Student: The target is a bacterial protein containing a DUF6883 domain. Its sequence: MKLPGRDRAFVPERKLTAYLLSLSHPVGRAKARFFHRFGFDASNTDLLRDELLALALARHADVARTEHTAYGTKYVVDGSLSTPSGDEVVVRTVWMIEKSEPDARRFVTAYPA

The starting binder is an antibody Fv: VH: QVQLVQSGAEVKKPGSSVKVSCKASGGSIRKLVISWVRQAPGQGLEWMGWINPKHGTTNYAQKFQGRVIITADESSNTAYMELNSLKSEDTAVYYCAKKIKIKSKKAPIINPGALDIWGQGTMVTVSS VL: DIVLTQTPLSLPVSLGDQASISCRSSQSVLDDYGDNMLHWYLQKPGQSPKLLIYKASNRYSGVPDRFSGSGSGTDFTLKISRVEAEDLGVYFCSQALLNRPTTFGAGTKLELK

A model of the two together, with the target as the first chain:
Amino acid sequence: MKLPGRDRAFVPERKLTAYLLSLSHPVGRAKARFFHRFGFDASNTDLLRDELLALALARHADVARTEHTAYGTKYVVDGSLSTPSGDEVVVRTVWMIEKSEPDARRFVTAYPA
Amino acid sequence: QVQLVQSGAEVKKPGSSVKVSCKASGGSIRKLVISWVRQAPGQGLEWMGWINPKHGTTNYAQKFQGRVIITADESSNTAYMELNSLKSEDTAVYYCAKKIKIKSKKAPIINPGALDIWGQGTMVTVSS
Amino acid sequence: DIVLTQTPLSLPVSLGDQASISCRSSQSVLDDYGDNMLHWYLQKPGQSPKLLIYKASNRYSGVPDRFSGSGSGTDFTLKISRVEAEDLGVYFCSQALLNRPTTFGAGTKLELK
């Protein structure tokens, strides 16, 4: 089973700049250290965004877990990213379909699997 | 199956530049990470830098920062290394090579950076 | 930069001998994920280097099983169980730790007595 409506996936820019790539974020800084190690940073956020979107569309990126919440449904999708350093890393990504925005597949987070 | 074929030998004067090409066949250069390594006569190997054409990212050895420019052209399936302000000490054979591609079920998959396919080398001689 | 010191610099042998080449690194080449990012190459006269061993002990495709690599952290060894004429040349160790400049040892010339 794939992420439903994965062609409508999007990654908010603030999720990358303020959280996933922010070395000062209290929750996200361990994730930021991981991505910085492989060449993703605030100067090239488009590279990480494009890799996350490609992950959601990959043939091998099945939904590993679904979590229903009061605000919508979270989908966990594991997959590979190609990194600026020339590596391939496997990450766990979380996507949200909010009840208030049923047409959107919003990126929530990613971290090493 | 990938092969890397380099441009021919060059003789250069001090202060000039050289641009060596590295054409890939049997696969798209976009799928490769290309490193450049040189070897002065009778000496060991010296890493100069690499390019990841997919992302357009480069990494240069500190010794060559500011003098080396590594590029790739996907339409010609060719990587290039340009070395500027040549000195006699730059006389060497210049190699391009690709990083090994390994498969693993473990995460993360870190590329070992080993160079498995090498071009034939390009002799660059810098003399007056 | 990580300095790799190879010993010996010249190794005279007779065909059929066992050969052993050492590579010592100035800093550990063991990565955060348990892999030693130390590689071995053979360069025959007039030829490009050829990969023999990657990640300390993994033989590259097509490399005869008389070649073996061992070691961890800072001390590494390449062994040839029975030297053949085609094995003569210069052996290089190399490290390629993530986010570190790649470096090479000075080489060990394997030559006939």
């Amino acid at each position: 089973m794939k992420l439903p409506g994965r062609d409508r996936a999007f990654v908010p820019e603030r999720k990358l700049t303020a959280y996933l790539l922010s070395l000062s974020h209290p929750v996200g800084r361990a994730k930021a250290r991981f991505f910085h190690r492989f060449g993703f940073d605030a100067s090239n956020t488009d590279l990480l965004r494009d890799e996350l979107l490609a992950l959601a569309l990959a043939r091998h990126a099945d939904v590993a877990r679904t979590e229903h919440t009061a605000y919508g449904t979270k989908y966990v999708v594991d997959g590979s990213l190609s990194t600026p350093s020339g590596d391939e890393v496997v990450v766990r990504t979380v996507w949200m379909i909010e009840k208030s925005e049923p047409d959107a597949r919003r990126f929530v987070t990613a971290y090493p699997a | 199956q990938v092969q890397l074929v380099q441009s021919g030998a060059e003789v250069k004067k001090p202060g000039s530049s050289v641009k060596v090409s590295c054409k890939a066949s049997g696969g798209s250069i976009r799928k490769l990470v290309i490193s450049w390594v040189r070897q002065a006569p009778g000496q060991g190997l010296e890493w100069m830098g690499w390019i990841n054409p997919k992302h357009g990212t480069t990494n240069y050895a500190q010794k060559f920062q500011g003098r080396v420019i590594i590029t790739a052209d996907e339409s010609s399936n060719t990587a290039y290394m340009e070395l500027n302000s040549l000195k006699s000490e730059d006389t060497a054979v210049y190699y391009c090579a690709k990083k090994i591609k390994i498969k693993s079920k473990k995460a993360p998959i870190i590329n070992p950076g080993a160079l498995d396919i090498w071009g034939q080398g390009t002799m660059v001689t810098v003399s007056s | 930069d990580i300095v790799l010191t190879q010993t010996p610099l010249s190794l005279p042998v007779s065909l059929g001998d066992q050969a052993s080449i050492s590579c010592r690194s100035s800093q550990s080449v063991l990565d955060d994920y348990g892999d030693n990012m130390l590689h071995w190459y053979l360069q025959k006269p007039g030829q490009s280097p050829k990969l023999l061993i990657y990640k300390a002990s993994n033989r590259y495709s097509g490399v005869p099983d008389r070649f073996s690599g061992s070691g961890s952290g800072t001390d590494f060894t390449l062994k040839i169980s029975r030297v053949e004429a085609e094995d003569l040349g210069v052996y290089f160790c190399s490290q390629a730790l993530l986010n570190r400049p790649t470096t090479f040892g000075a080489g060990t010339k394997l030559e006939l007595k």

Where is the site?

Tutor: It spans the target's helical residues Phe34, Arg37, Phe38, Leu47 and Glu51, and two strands joined by a loop, from Ser82 to Val90. HC and LC mark the binder's heavy and light chains, each numbered sequentially; unmarked residues are the target's. All structures and outcomes here are a model's predictions, plausible but unverified by experiment.

Student: One variant changes HC asparagine 52 to tryptophan, HC threonine 57 to methionine, HC isoleucine 110 to phenylalanine and LC asparagine 99 to aspartate. The originals touch Thr83, Pro84, Phe38 and Arg37, respectively. What happens to affinity?

Tutor: It is predicted to fall sharply, with no reliable placement on the target. Three larger side chains may crowd the interface.

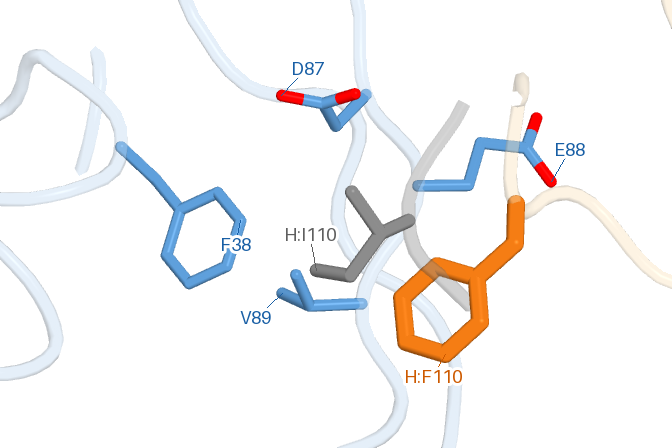
HC isoleucine 110 to phenylalanine, overlaid on the earlier pose near Phe38 and Glu88, with the old side chain gray, the new orange and target residues blue. Only one of the repeated predictions is pictured each time, with dashes for its possible hydrogen bonds; some don't hold up in repeat predictions, and the text doesn't count them.

Student: HC Asn111 rests on Asp87 and makes a backbone hydrogen bond with it. Would HC asparagine 111 to glutamine make the binder better?

Tutor: Probably not; it looks unchanged. Glutamine keeps the packing without the bond, so a longer neutral amide seems to add nothing.

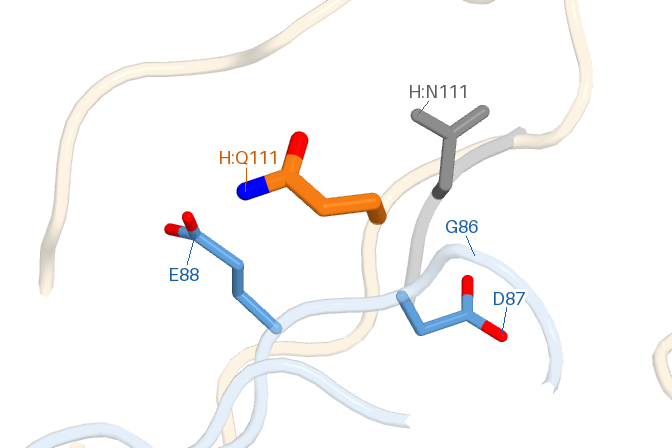
HC asparagine 111 to glutamine, near Asp87.

Student: HC Val33 sits against Gly86, and LC Asn99 bonds to Arg37's backbone. Would HC valine 33 to alanine with LC asparagine 99 to serine be an upgrade?

Tutor: No, a large predicted downgrade, with no dependable pose. The shorter side chains may fall short of their partners.

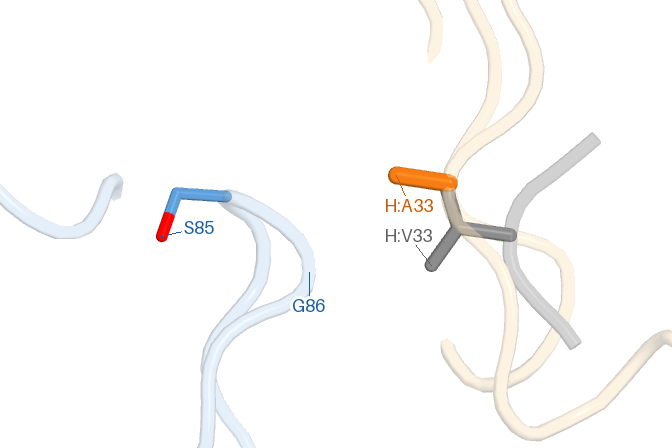
HC valine 33 to alanine, near Ser85 and Gly86.

Student: HC Pro108 lies against Phe34 and Val89. Does HC proline 108 to glycine weaken binding?

Tutor: It is predicted to strengthen it, making this the best design so far. Glycine pairs backbones with Val90, and HC Lys99 gains a bond to Gly86's backbone, though a few other contacts go. Glycine's flexibility and backbone NH, which proline lacks, probably help this loop, CDR-H3, align with the target strand.

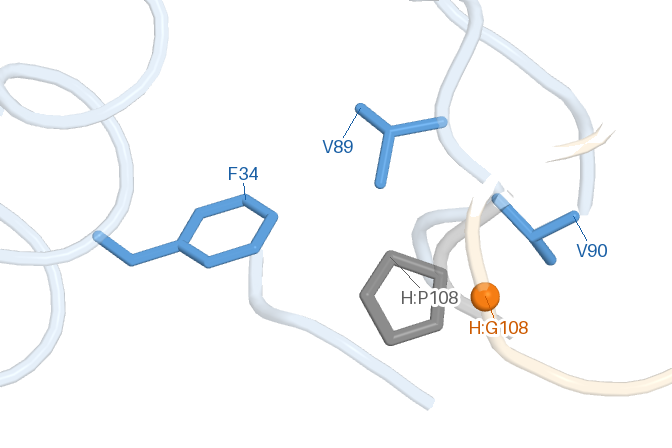
HC proline 108 to glycine, near Phe34, Val89 and Val90.

Student: Building on that, HC His55 hydrogen-bonds to Glu51 and Ser82 and touches Leu47, Thr83 and Pro84. LC Asn99 still meets Arg37. What do HC histidine 55 to asparagine and LC asparagine 99 to aspartate do?

Tutor: They greatly lower predicted affinity and leave the pose uncertain. Asparagine may not fill the ring's niche, though the aspartate could also be responsible.

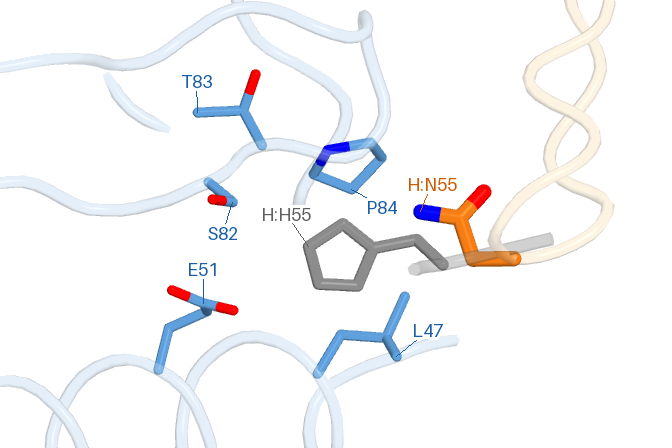
HC histidine 55 to asparagine, near Leu47, Glu51 and Ser82.

Student: HC Lys54 forms a salt bridge with Glu51, and HC Gly108 bonds to Val90. Would HC lysine 54 to arginine with HC glycine 108 to serine help?

Tutor: Probably not; it looks worse. Both interactions survive, and arginine adds packing on Glu51 and Ser82. HC His55 loses its bond to Ser82's backbone, perhaps nudged by its bulkier neighbour.

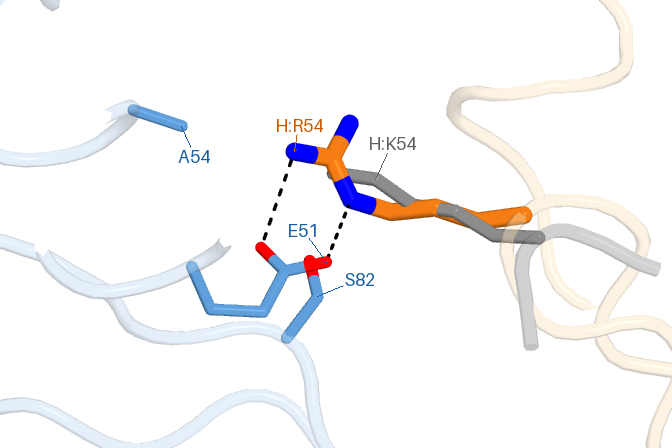
HC lysine 54 to arginine, near Glu51 and Ser82.

Student: Suppose someone swaps in HC asparagine 52 to serine, HC histidine 55 to serine, HC lysine 99 to leucine and LC aspartate 32 to phenylalanine. The first two positions grip the region around Thr83; the others form salt bridges with Asp87 and Arg37. An upgrade?

Tutor: No, a steep predicted downgrade, with no settled pose. Removing two charge pairs while shrinking two contact residues probably costs too much.

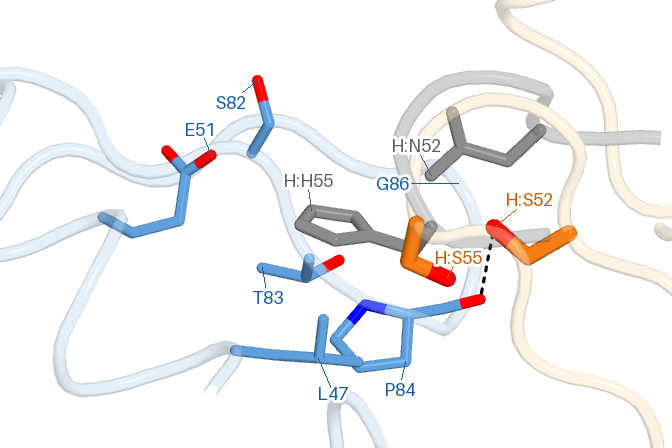
HC histidine 55 to serine and HC asparagine 52 to serine, near Glu51, Ser82 and Thr83.

Student: Take HC lysine 99 to glycine, HC lysine 106 to phenylalanine, HC glycine 108 to isoleucine and HC glycine 113 to asparagine. The first touches Gly86 and Asp87, the second grazes Val90, the third bonds to it, and the fourth has no lasting contact. Is binding weaker?

Tutor: Yes, far weaker in the model, which cannot place it reliably. Replacing two glycines may restrict the loop's shape.

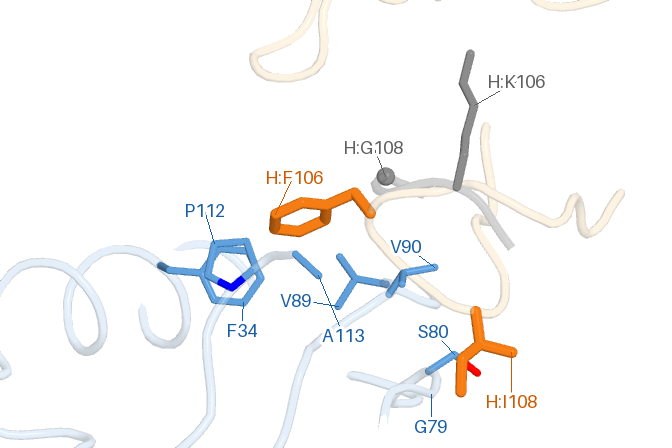
HC glycine 108 to isoleucine and HC lysine 106 to phenylalanine, overlaid on the earlier pose near Val89 and Val90.

Student: LC Asp32 pairs with Arg37, while LC Tyr33 brushes Phe34, Phe38, Val89 and Pro112. What do LC aspartate 32 to arginine and LC tyrosine 33 to glutamine do to affinity?

Tutor: Predicted affinity drops heavily, and no clear pose emerges. Arginine facing Arg37 likely turns attraction into repulsion, and losing the ring may contribute.

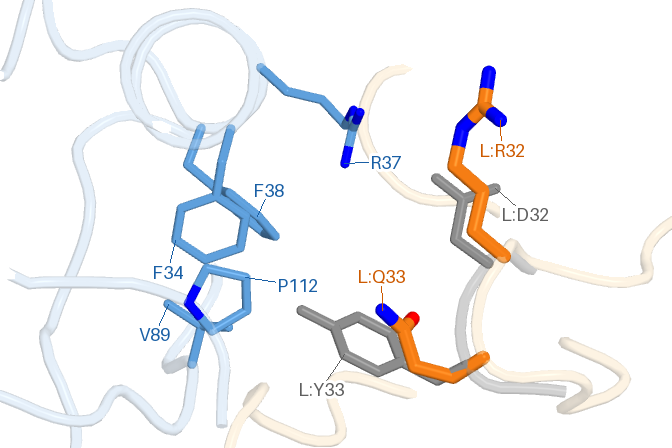
LC aspartate 32 to arginine and LC tyrosine 33 to glutamine, overlaid on the earlier pose near Arg37 and Phe38.

Student: HC Lys101 makes a salt bridge with Glu88. Would HC lysine 101 to isoleucine improve things?

Tutor: Probably not; it looks much worse, with no trustworthy pose. This lone change suggests that the charge pair matters, since isoleucine offers a carboxylate no partner.

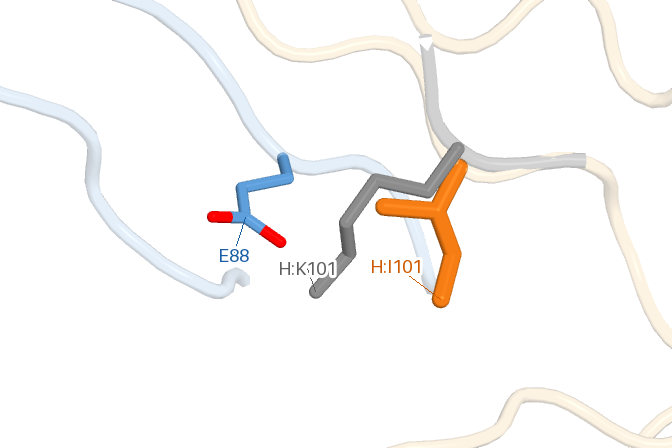
HC lysine 101 to isoleucine, overlaid on the earlier pose near Glu88.

Student: In the best design so far, HC Gly108 pairs backbones with Val90, and HC Ile110 with Glu88, against which it also packs. Is HC glycine 108 to tyrosine with HC isoleucine 110 to threonine an upgrade?

Tutor: No, a major predicted downgrade. Both new residues merely skim the strand, both backbone bonds vanish, and HC Ile109 leaves Phe38. The loop apparently slips out of alignment.

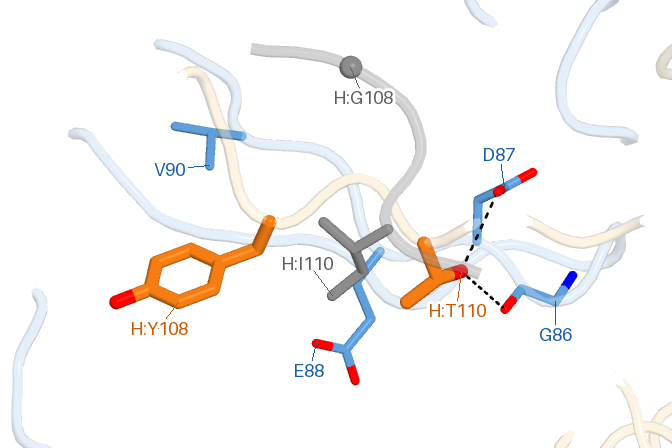
HC isoleucine 110 to threonine and HC glycine 108 to tyrosine near Glu88 and Val90, with the old binder overlaid on the new pose.

Student: Consider HC lysine 106 to tyrosine, HC isoleucine 110 to threonine, LC aspartate 35 to asparagine and LC leucine 98 to phenylalanine. The first two positions meet Val90 and Glu88, the third has no stable contact, and the fourth leans on Arg37 and Phe38. Does binding weaken?

Tutor: Yes, greatly, by prediction, and the pose is unresolved. HC Thr110 recurs, making it a suspect, but it never appears alone.

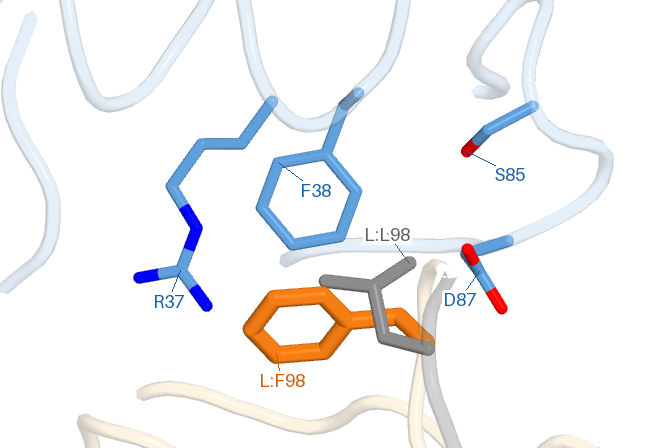
LC leucine 98 to phenylalanine, near Arg37 and Phe38.

Student: HC Asn52 bonds to Thr83's backbone and touches Gly86; HC Ile100 has no consistent contact. What do HC asparagine 52 to phenylalanine and HC isoleucine 100 to valine do?

Tutor: They raise predicted affinity, and both stay in the best design so far. The ring covers Ser82, Thr83 and Gly86, where small side chains may leave room for it. The valine makes no steady contact but could help indirectly.

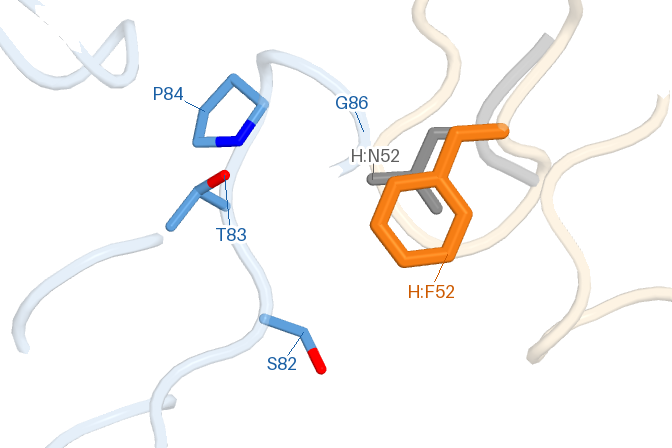
HC asparagine 52 to phenylalanine, near Ser82, Thr83 and Gly86.

Student: From there, would HC threonine 57 to alanine, HC lysine 105 to arginine, HC isoleucine 110 to phenylalanine and LC tyrosine 33 to phenylalanine be better? Threonine holds Pro84 and isoleucine Glu88; lysine grazes His60 and Val90, and tyrosine the patch around Phe38.

Tutor: Probably not; it looks far worse, without a convincing pose. Alanine lacks the hydroxyl that likely bonds to Pro84's backbone, one possible cause among several.

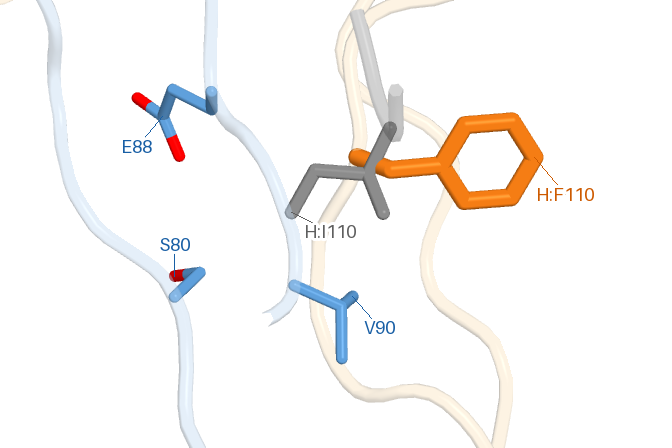
HC isoleucine 110 to phenylalanine, overlaid on the earlier pose near Glu88 and Val90.

Student: Suppose we combine HC phenylalanine 52 to asparagine, HC lysine 106 to phenylalanine, HC glycine 108 to isoleucine and HC proline 112 to threonine. The ring covers Ser82, Thr83 and Gly86, lysine and glycine meet Val90, and proline has no regular partner. An upgrade?

Tutor: No, a large predicted downgrade. Asparagine bonds to the Thr83 and Pro84 backbones, but isoleucine loses the Val90 bond, and HC Lys99 and HC Asn111 lose theirs to the strand. Bulk at HC 108 again seems to disturb the pairing.

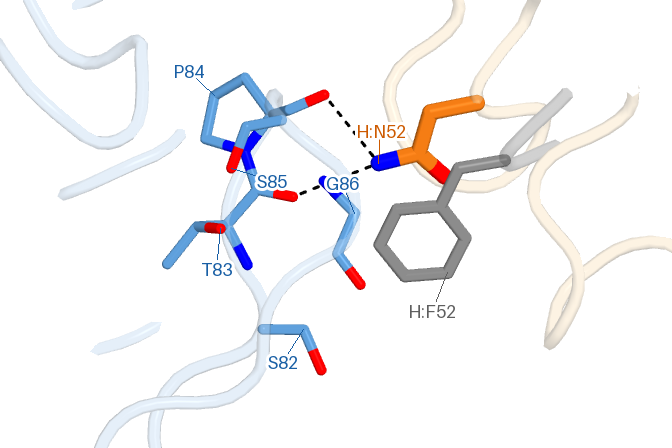
HC phenylalanine 52 to asparagine, near Thr83, Pro84 and Gly86.

Student: Take HC lysine 99 to glycine, HC asparagine 111 to arginine, HC proline 112 to threonine and LC leucine 98 to serine. Lysine contacts Gly86 and Asp87, asparagine Gly86 through Glu88, proline nothing steadily, and leucine Phe38. Is this a weaker binder?

Tutor: Stronger, in fact, by prediction, so all four enter the best design so far. Glycine gives up the Asp87 salt bridge and arginine takes it over. Threonine rests on Gly86 and makes a backbone bond with Asp87, which serine also hydrogen-bonds. LC Tyr33 gains a bond to Arg37. Surrounding Asp87 with polar partners probably helps, though no single change can be credited.

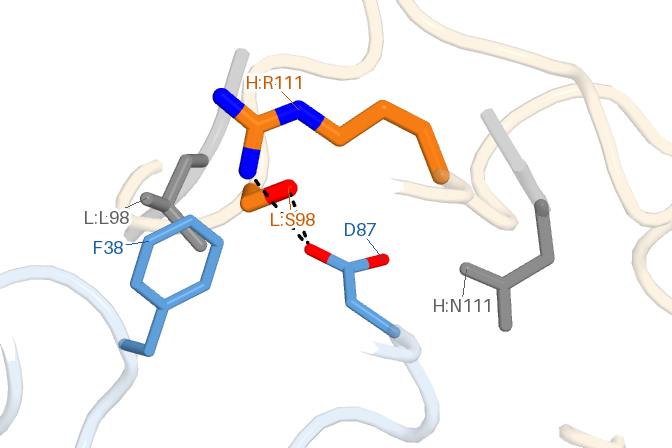
HC asparagine 111 to arginine and LC leucine 98 to serine near Phe38 and Asp87, with the old binder overlaid on the new pose.

Student: What do HC valine 33 to serine, HC lysine 54 to isoleucine, HC threonine 57 to histidine and LC serine 98 to aspartate do? In order, the originals contact Gly86, Glu51 with Ser82, Pro84 and Asp87.

Tutor: They sharply lower predicted affinity, leaving no credible pose. Isoleucine cannot keep the Glu51 salt bridge, and aspartate probably repels Asp87.

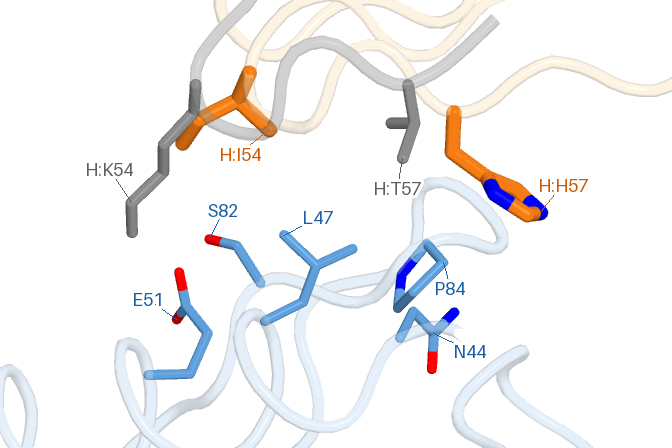
HC lysine 54 to isoleucine and HC threonine 57 to histidine, near Glu51, Ser82 and Pro84.

Student: Which design is best overall?

Tutor: The one carrying HC Phe52, HC Gly99, HC Val100, HC Gly108, HC Arg111, HC Thr112 and LC Ser98. It is predicted to bind far better than the start, with a confidently modelled interface: VH: QVQLVQSGAEVKKPGSSVKVSCKASGGSIRKLVISWVRQAPGQGLEWMGWIFPKHGTTNYAQKFQGRVIITADESSNTAYMELNSLKSEDTAVYYCAKGVKIKSKKAGIIRTGALDIWGQGTMVTVSS VL: DIVLTQTPLSLPVSLGDQASISCRSSQSVLDDYGDNMLHWYLQKPGQSPKLLIYKASNRYSGVPDRFSGSGSGTDFTLKISRVEAEDLGVYFCSQALSNRPTTFGAGTKLELK

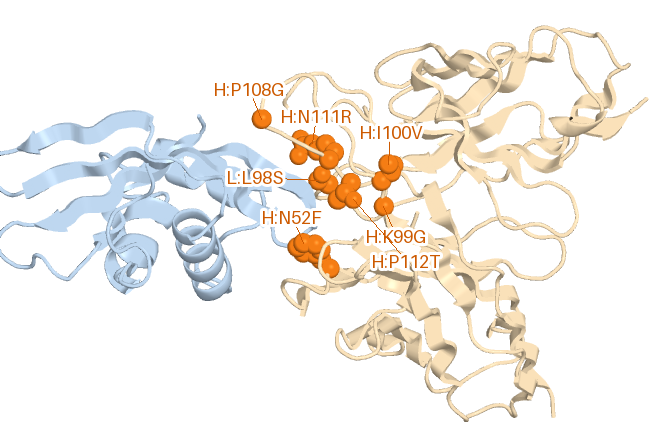
The final complex, with the target pale blue, the binder pale orange and side chains that differ from the start as orange spheres.

Student: So what does this target want?

Tutor: The predictions favor a loop that pairs backbones with Val90 and Glu88, using glycine at HC 108 and isoleucine at HC 110, while HC Ile109 covers Phe38. They favor complementary charges: HC Lys54 for Glu51, HC Lys101 for Glu88, LC Asp32 for Arg37, and HC Arg111 for Asp87, supported by HC Thr112 and LC Ser98. Around Ser82 to Gly86, they favor close packing by HC Val33, HC Trp50 and HC Phe52, with hydrogen bonds from HC His55 and HC Thr57.

They argue against bulk at HC 108, unreplaced salt bridges and like charges facing Arg37 or Asp87. Only the changes at HC 101, HC 108 and HC 111 include any tried alone, so the other preferences are less certain.